The target was the transposase InsH N-terminal domain-containing protein from Cytophagales, possibly just one domain of it.

Target sequence: MDPVVFFKLVLVGYLENITNDRRLLEHCAMRLDLLYFLGYELDEALPWHSTVSRTRQLYPATVFEQLFDRVFGLCVQQGLVAGL

Starting antibody Fv, numbered sequentially along each chain: VH: DVQLQESGPSLVKPSQTLSLTCSVTGDSISYNLLSWIRKFPGNRLEYMGYVFILGVTNYNPSLKSRISITRDTSKNQYYLDLNSVTTEDTATYYCANLARGYWGQGTLVTVSA VL: DIVLTQSPATLSVTPGNSVSLSCRASQSISNYLHWYQQKSHESPRLLIKAASTLASGIPSRFSGSGSGTDFTLSINSVETEDFGMYFCQQGYGLPLTFGGGTKLEIK

Co-folded model of the target and the binder:
């Protein structure tokens, strides 16, 4: 799976609080702005949720939690999110 | 096609800093997770650490504060610094994108007086 | 650290026969187990990802199985180009760790 597409999917799931990969892909398929962000045409199929899940397993299990903690910390530091 | 290539000195004296560069061609490193791994004489592989986006890093506790892994996305390069080396740091050093199964060819670094 | 124990340390086989290599984890790592081949003077080559998924370009005579603590790499009808070192690597816990390796050699 293309790592850029994978990272963008993971980021969308984090920002929109979608924790299920099936729901994440269904959500992205209905959003023109997200399809553009992911680099997909309107008639182009998104990856299967199982492809996304298997791709996650190729990364260290904790790396995405570390990434989200860093993103959240930056948002709090910049005043964009009140310490959730 | 994506290629990773390690470069740096092949001989380093004890107590010095070992500095290596991993140059990546065929892809942008902006969203990649890059690991440094070394192989000791006797075929033992050791994970050294990784660097990812937004300053996300992890270092093997066995290397404690001796290790630093950084990147420069404008040069498409990763860097390994290992301070205060001893002869026990003699190994072949690899950079690798483990998630995609890409490894450099490796570079042998000998630590000797 | 999560210890990966590979056995046997050395495995001698006649080409055409099948073999199985073992990797055992000191705690459950789910399916976060990857298999690599490394031939002399080459870098490691990814064979199996996430316990059982064949990596791109790897011949179908290679397969992986297991989850939790016990994992197996199987090679059906070993070919002469298959001789070399085989390592398992876990991606579940930090630091990431590798097994000690199994040397596959001609009998």

All structures and outcomes here came from computation, so every statement about binding is a prediction rather than a measurement.

The first candidate carried light N31S, in CDR-L1, where the asparagine had made a hydrogen bond to the target's Gln57. It was superior to the starting design by the score and became the incumbent. The shorter serine only grazed Gln57, so that hydrogen bond was apparently dispensable. The contacts did not explain the gain.

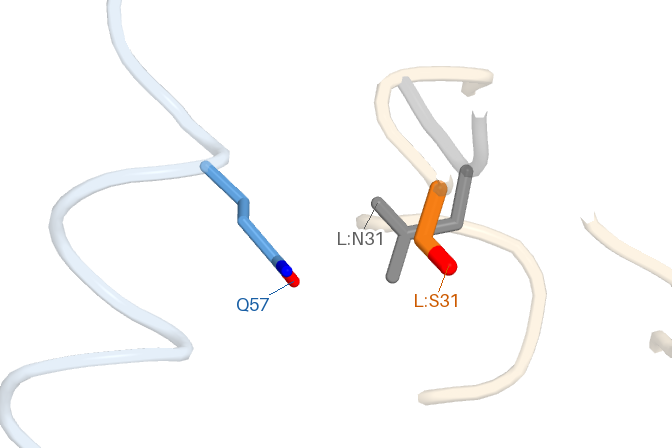
Light N31S beside the target's Gln57, with the old side chain in gray, the new one in orange and target residues in blue. These views use one predicted model apiece and draw its polar contacts as dashes; the discussion ignores those that don't recur across predictions.

The next change was heavy R100E, in CDR-H3, at an arginine that had just brushed the target's Pro3. By the score, the candidate was far inferior to the incumbent. No reliable pose emerged, so there were no new contacts to inspect. The change reversed a charge close to the target's Asp2, which made repulsion a possible cause, though the arginine could also have been supporting its own loop.

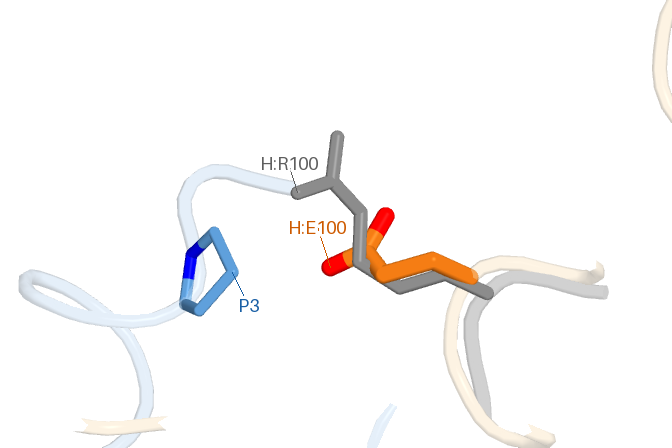
Heavy R100E near the target's Pro3, with the variant superimposed on the earlier design's pose.

Heavy L33G and light Y32A were then tried together. Heavy Leu33, in CDR-H1, had rested against the target's Tyr59, Pro60 and Val63, while light Tyr32, in CDR-L1, had lain against its Gln57 and Ala61. The pair proved far inferior by the score, and this complex could not be modelled with confidence either. Both changes removed bulk around the target's loop from Tyr59 to Ala61, probably leaving it poorly supported. Their separate effects could not be told apart.

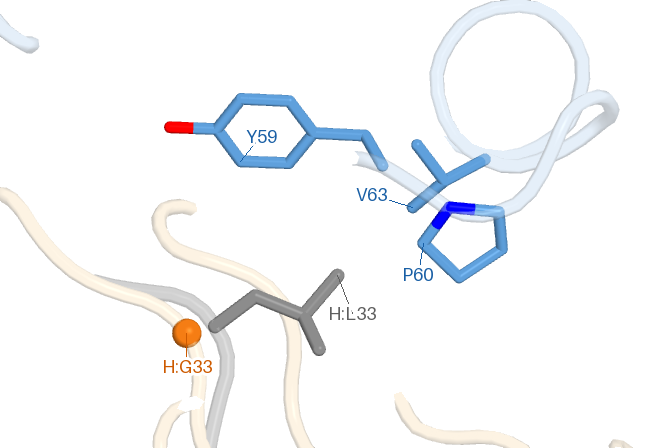
Heavy L33G with the target's Tyr59, Pro60 and Val63, the variant overlaid on the earlier design's pose.

Light T53W replaced a CDR-L2 threonine that had made only glancing contact with the target's Arg54. This candidate was superior by the score and took over as the incumbent, keeping light Ser31. The tryptophan packed against both Arg54 and Leu58 of the target. An indole offers a broad face to an arginine side chain and a nonpolar surface to a leucine, so the gain likely came from covering a stretch of helix that threonine could hardly reach.

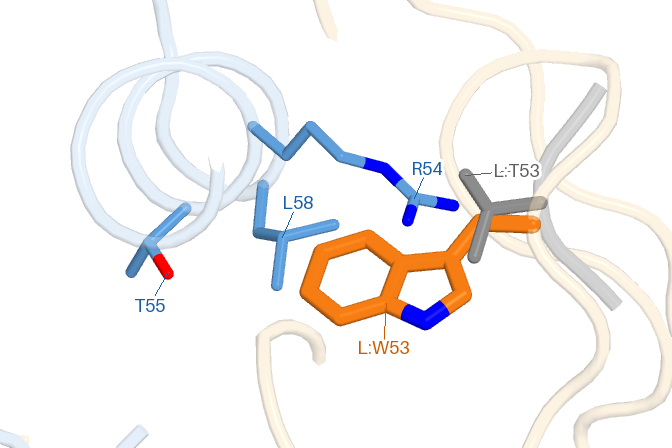
Light T53W alongside the target's Arg54, Thr55 and Leu58.

In CDR-H2, heavy L54E changed a leucine that had packed against the target's Arg70 and Leu74 and made a backbone hydrogen bond to Arg70. The result was inferior to the incumbent by the score. The glutamate kept that bond, but its side chain now lay against the target's Leu67 and Val71. Other contacts shifted too, with heavy Phe52 gaining the target's Phe64 and heavy Leu33 losing its Tyr59. An acid near an arginine can look attractive, but no salt bridge appeared, and placing a charge on a hydrophobic helix face was probably costly.

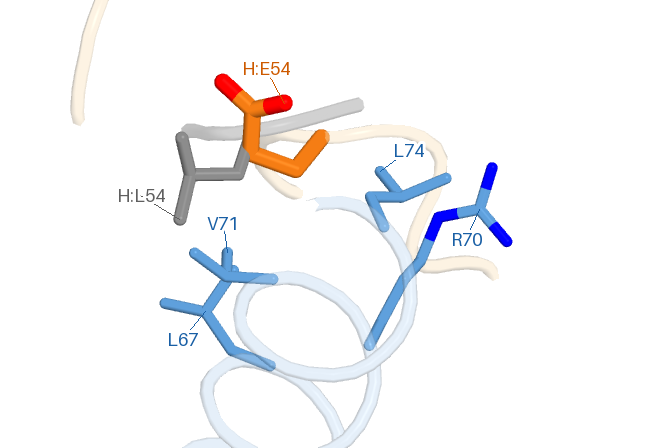
Heavy L54E with the target's Leu67, Arg70, Val71 and Leu74.

Another CDR-H2 candidate combined heavy F52Y and heavy G55Q. The phenylalanine had touched the target's Phe7, Val63 and Leu67, whereas the glycine had no consistent contact. By the score this pair was superior, and both changes joined light Ser31 and Trp53 in the incumbent.

Heavy Tyr52 packed against the target's Tyr59, Val63, Phe64 and Leu67, while heavy Gln55 only skimmed its Arg70. Nearby, heavy Ile53 picked up the target's Phe7 and heavy Leu54 its Leu67. The loop seemed to have settled more fully onto the hydrophobic surface, although this comparison alone could not credit either change.

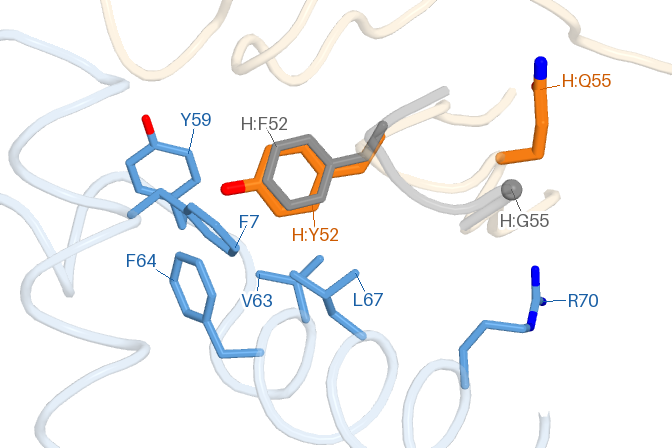
Heavy F52Y and G55Q with the target's Phe7, Tyr59, Val63, Phe64, Leu67 and Arg70.

Heavy R100E was then tested in this background, where the arginine packed against the target's Pro3. The candidate came out far inferior by the score. This time there was a pose to examine, and the glutamate made only faint contact with the target's Met1 and Pro3. Poorer packing and a negative charge near Asp2 were both plausible causes, consistent with the earlier result at this position.

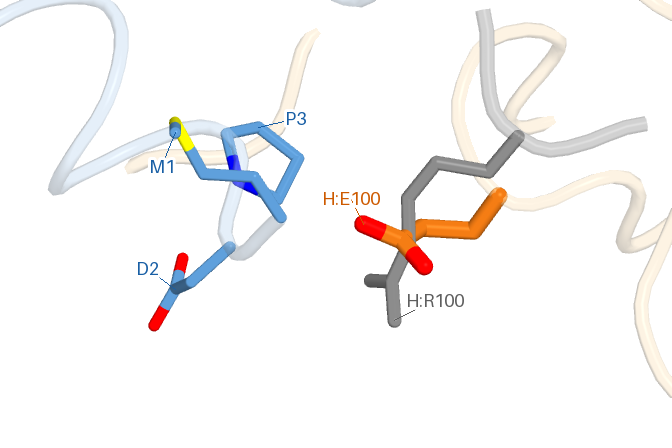
Heavy R100E near the target's Met1, Asp2 and Pro3.

Heavy Y52F took the hydroxyl off the ring that had contacted the target's Tyr59, Val63, Phe64 and Leu67, leaving heavy Gln55 in place. It was inferior to the incumbent by the score. The phenylalanine held on to Val63 and Phe64 but lost Tyr59 and Leu67, and heavy Tyr31 came away from the target's Pro3. This isolated a benefit of the tyrosine, while the value of heavy Gln55 remained unknown. No hydrogen bond to the target had been seen for the hydroxyl, so it may have helped by extending the ring's reach or adjusting how it sat.

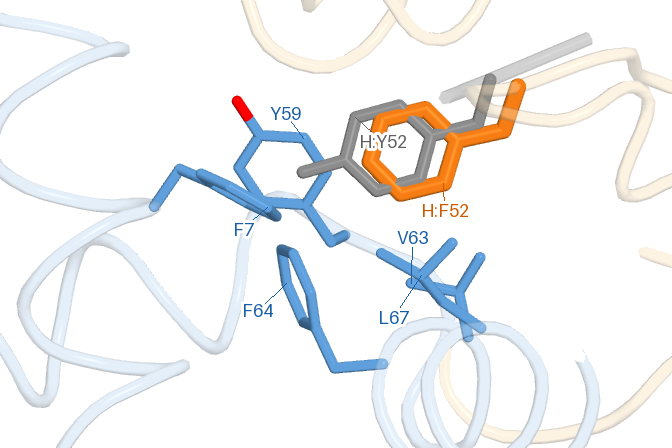
Heavy Y52F among the target's Phe7, Tyr59, Val63, Phe64 and Leu67.

Heavy A99L enlarged a CDR-H3 alanine that had sat against the target's Leu58 and Tyr59. By the score, the larger residue was far inferior. Leucine touched the same target residues and reached no others, while neighboring heavy Arg100 lost its packing on the target's Pro3. A methyl group probably filled the available space already, and the extra bulk may have displaced the loop.

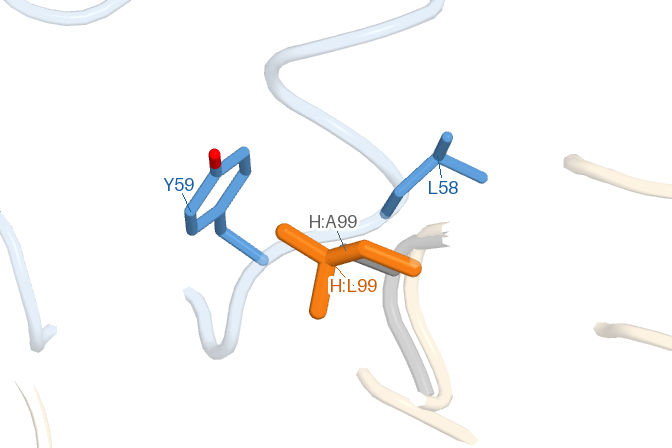
Heavy A99L against the target's Leu58 and Tyr59.

With light A50Q, in CDR-L2, glutamine replaced an alanine that had packed against the target's Gln57. That candidate was far inferior to the incumbent by the score. The glutamine stayed against Gln57 and even formed a hydrogen bond to it. However, light His34 lost the target's Leu58, light Tyr32 lost its Ala61, and the backbone hydrogen bond between light Gly91 and Ala61 disappeared. The longer side chain likely propped the light chain away from the target, costing more than the new bond was worth.

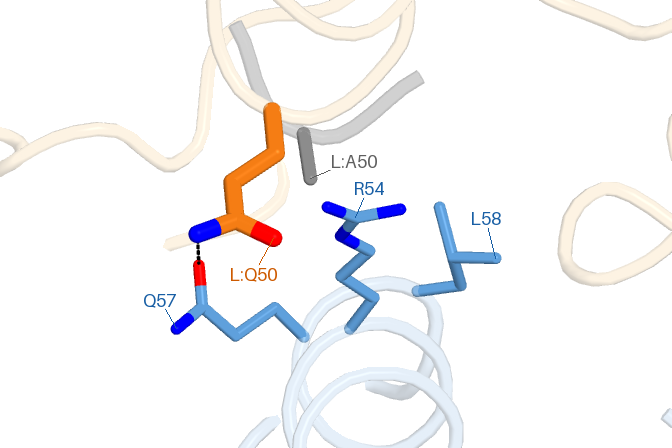
Light A50Q with the target's Arg54, Gln57 and Leu58.

Heavy Y50Q changed a CDR-H2 tyrosine that had packed against the target's Pro60 and Val63 and hydrogen-bonded to its Gln66. The candidate was inferior by the score. Glutamine made only marginal contact with Pro60 and Val63, and no bond to Gln66. Light Leu94 gained contact with Pro60, but heavy Leu33 lost it, and light Tyr32 and Gly91 both let go of the target's Ala61. Proline packs well against aromatic rings, and a flexible amide was probably a poor substitute for that flat surface.

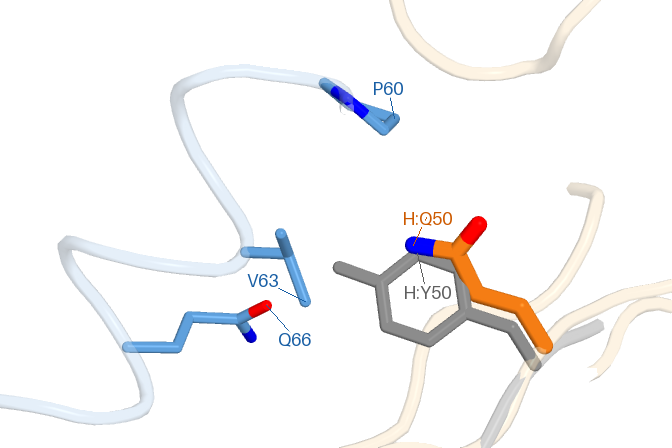
Heavy Y50Q beside the target's Pro60, Val63 and Gln66.

Heavy Y52F was next paired with light G91A, in CDR-L3. The tyrosine had packed against the target's Tyr59, Val63, Phe64 and Leu67, and the glycine had made the backbone hydrogen bond to its Ala61. Together they were far inferior by the score. The phenylalanine lost Tyr59, heavy Tyr31 again lost the target's Pro3, and the alanine kept the backbone bond. Because the drop exceeded that of heavy Y52F alone, light G91A probably added a penalty. The contacts did not show why, though a methyl group could have strained a tight spot.

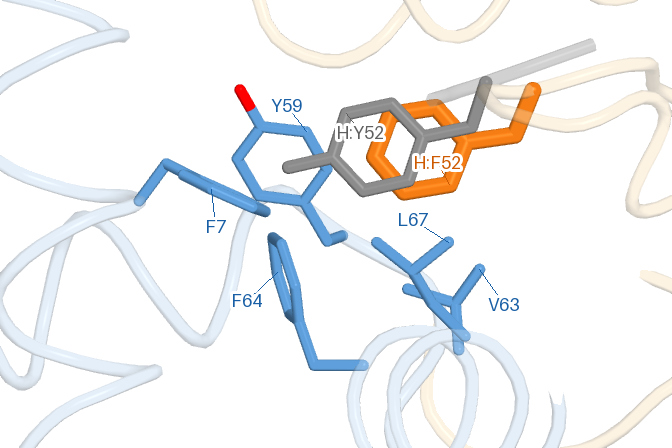
Heavy Y52F with the target's Phe7, Tyr59, Val63, Phe64 and Leu67.

Heavy V56S put a small polar residue in place of a CDR-H2 valine that had leaned on the target's Leu67 and Arg70. By the score it was about level with the incumbent, which stayed in place. Serine scarcely reached either residue. Heavy Leu33 and Tyr50 lost the target's Pro60, and Tyr50 also lost its bond to Gln66. Meanwhile, light Leu94 gained Pro60 and light Tyr92 formed a backbone hydrogen bond with the target's Ala61. These gains may have offset the losses, or the valine may simply have contributed little.

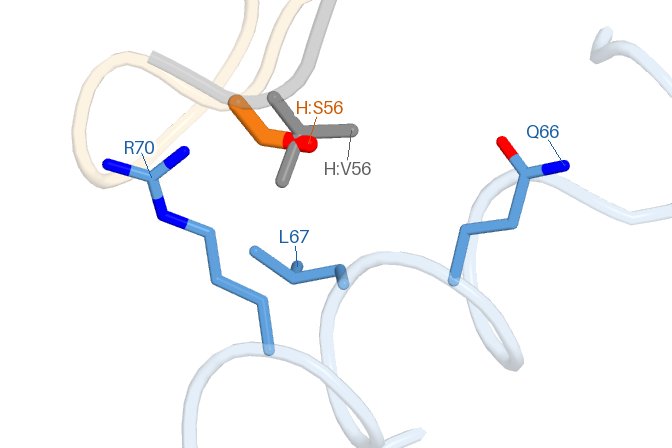
Heavy V56S near the target's Gln66, Leu67 and Arg70.

Heavy N32D, in CDR-H1, was combined with heavy R100E. The asparagine had grazed the target's Pro3, and the arginine had packed against it. This combination was far inferior to the incumbent by the score. The aspartate packed against the target's Pro3 and Tyr59 and hydrogen-bonded to Tyr59, while the glutamate only brushed its Met1. Among other shifts, heavy Tyr31 lost Pro3 and heavy Ala99 lost the target's Leu58. Heavy R100E had caused a large drop by itself, so the aspartate could not be judged beyond its failure to rescue that change.

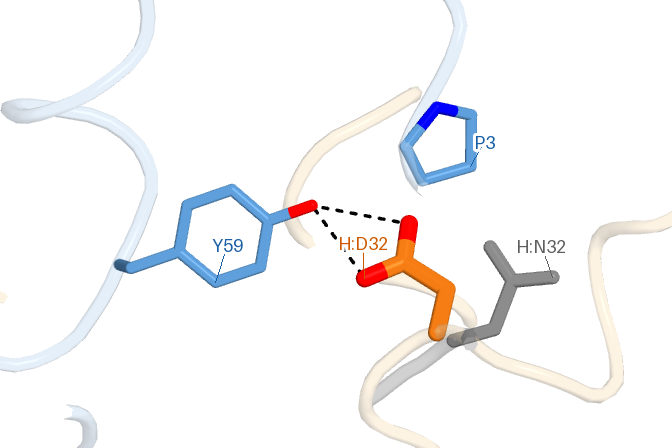
Heavy N32D next to the target's Pro3 and Tyr59.

Light W53T restored the starting threonine where tryptophan had covered the target's Arg54 and Leu58. The reversion was inferior by the score. Threonine packed against Arg54 and hydrogen-bonded to it, but did not reach Leu58. Heavy Asn32 gained packing on the target's Pro3, while light Gly91 lost its bond to Ala61. In agreement with the forward change, broad aromatic packing appeared to be worth more here than a polar contact.

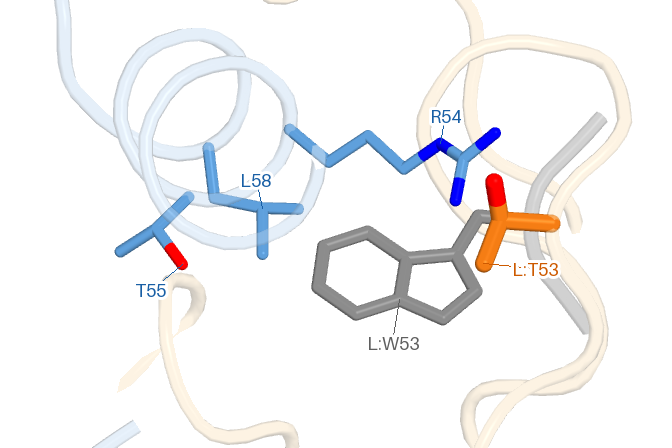
Light W53T with the target's Arg54, Thr55 and Leu58.

The best design overall therefore carried light N31S and T53W with heavy F52Y and G55Q. It was far superior to the starting design by the score, and its predicted interface was of moderate confidence.

Final sequence: VH: DVQLQESGPSLVKPSQTLSLTCSVTGDSISYNLLSWIRKFPGNRLEYMGYVYILQVTNYNPSLKSRISITRDTSKNQYYLDLNSVTTEDTATYYCANLARGYWGQGTLVTVSA VL: DIVLTQSPATLSVTPGNSVSLSCRASQSISSYLHWYQQKSHESPRLLIKAASWLASGIPSRFSGSGSGTDFTLSINSVETEDFGMYFCQQGYGLPLTFGGGTKLEIK

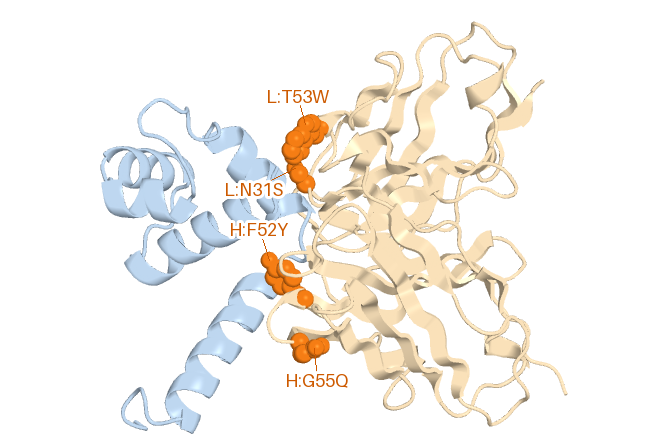
The whole final complex, with the target in pale blue, the binder in pale orange and side chains that differ from the start as orange spheres.

For this target, the predictions favored aromatic and nonpolar coverage of the loop from Tyr59 to Ala61 and the helices on either side. That meant tyrosine at heavy 50 against Pro60 and Val63, tyrosine at heavy 52 against Tyr59, Val63, Phe64 and Leu67, and tryptophan at light 53 across Arg54 and Leu58. Leucine was preferred to glutamate at heavy 54, and arginine strongly preferred to glutamate at heavy 100, beside the target's Pro3. Heavy Leu33 and light Tyr32 looked worth keeping, though they were only tested together.

Close-fitting positions favored small residues: alanine at heavy 99 and light 50, and probably glycine at light 91. Serine was preferred to asparagine at light 31 and tolerated at heavy 56. The things to avoid were acids at heavy 54 and 100, extra bulk in the tight spots, and new hydrogen bonds made at the expense of the surrounding packing.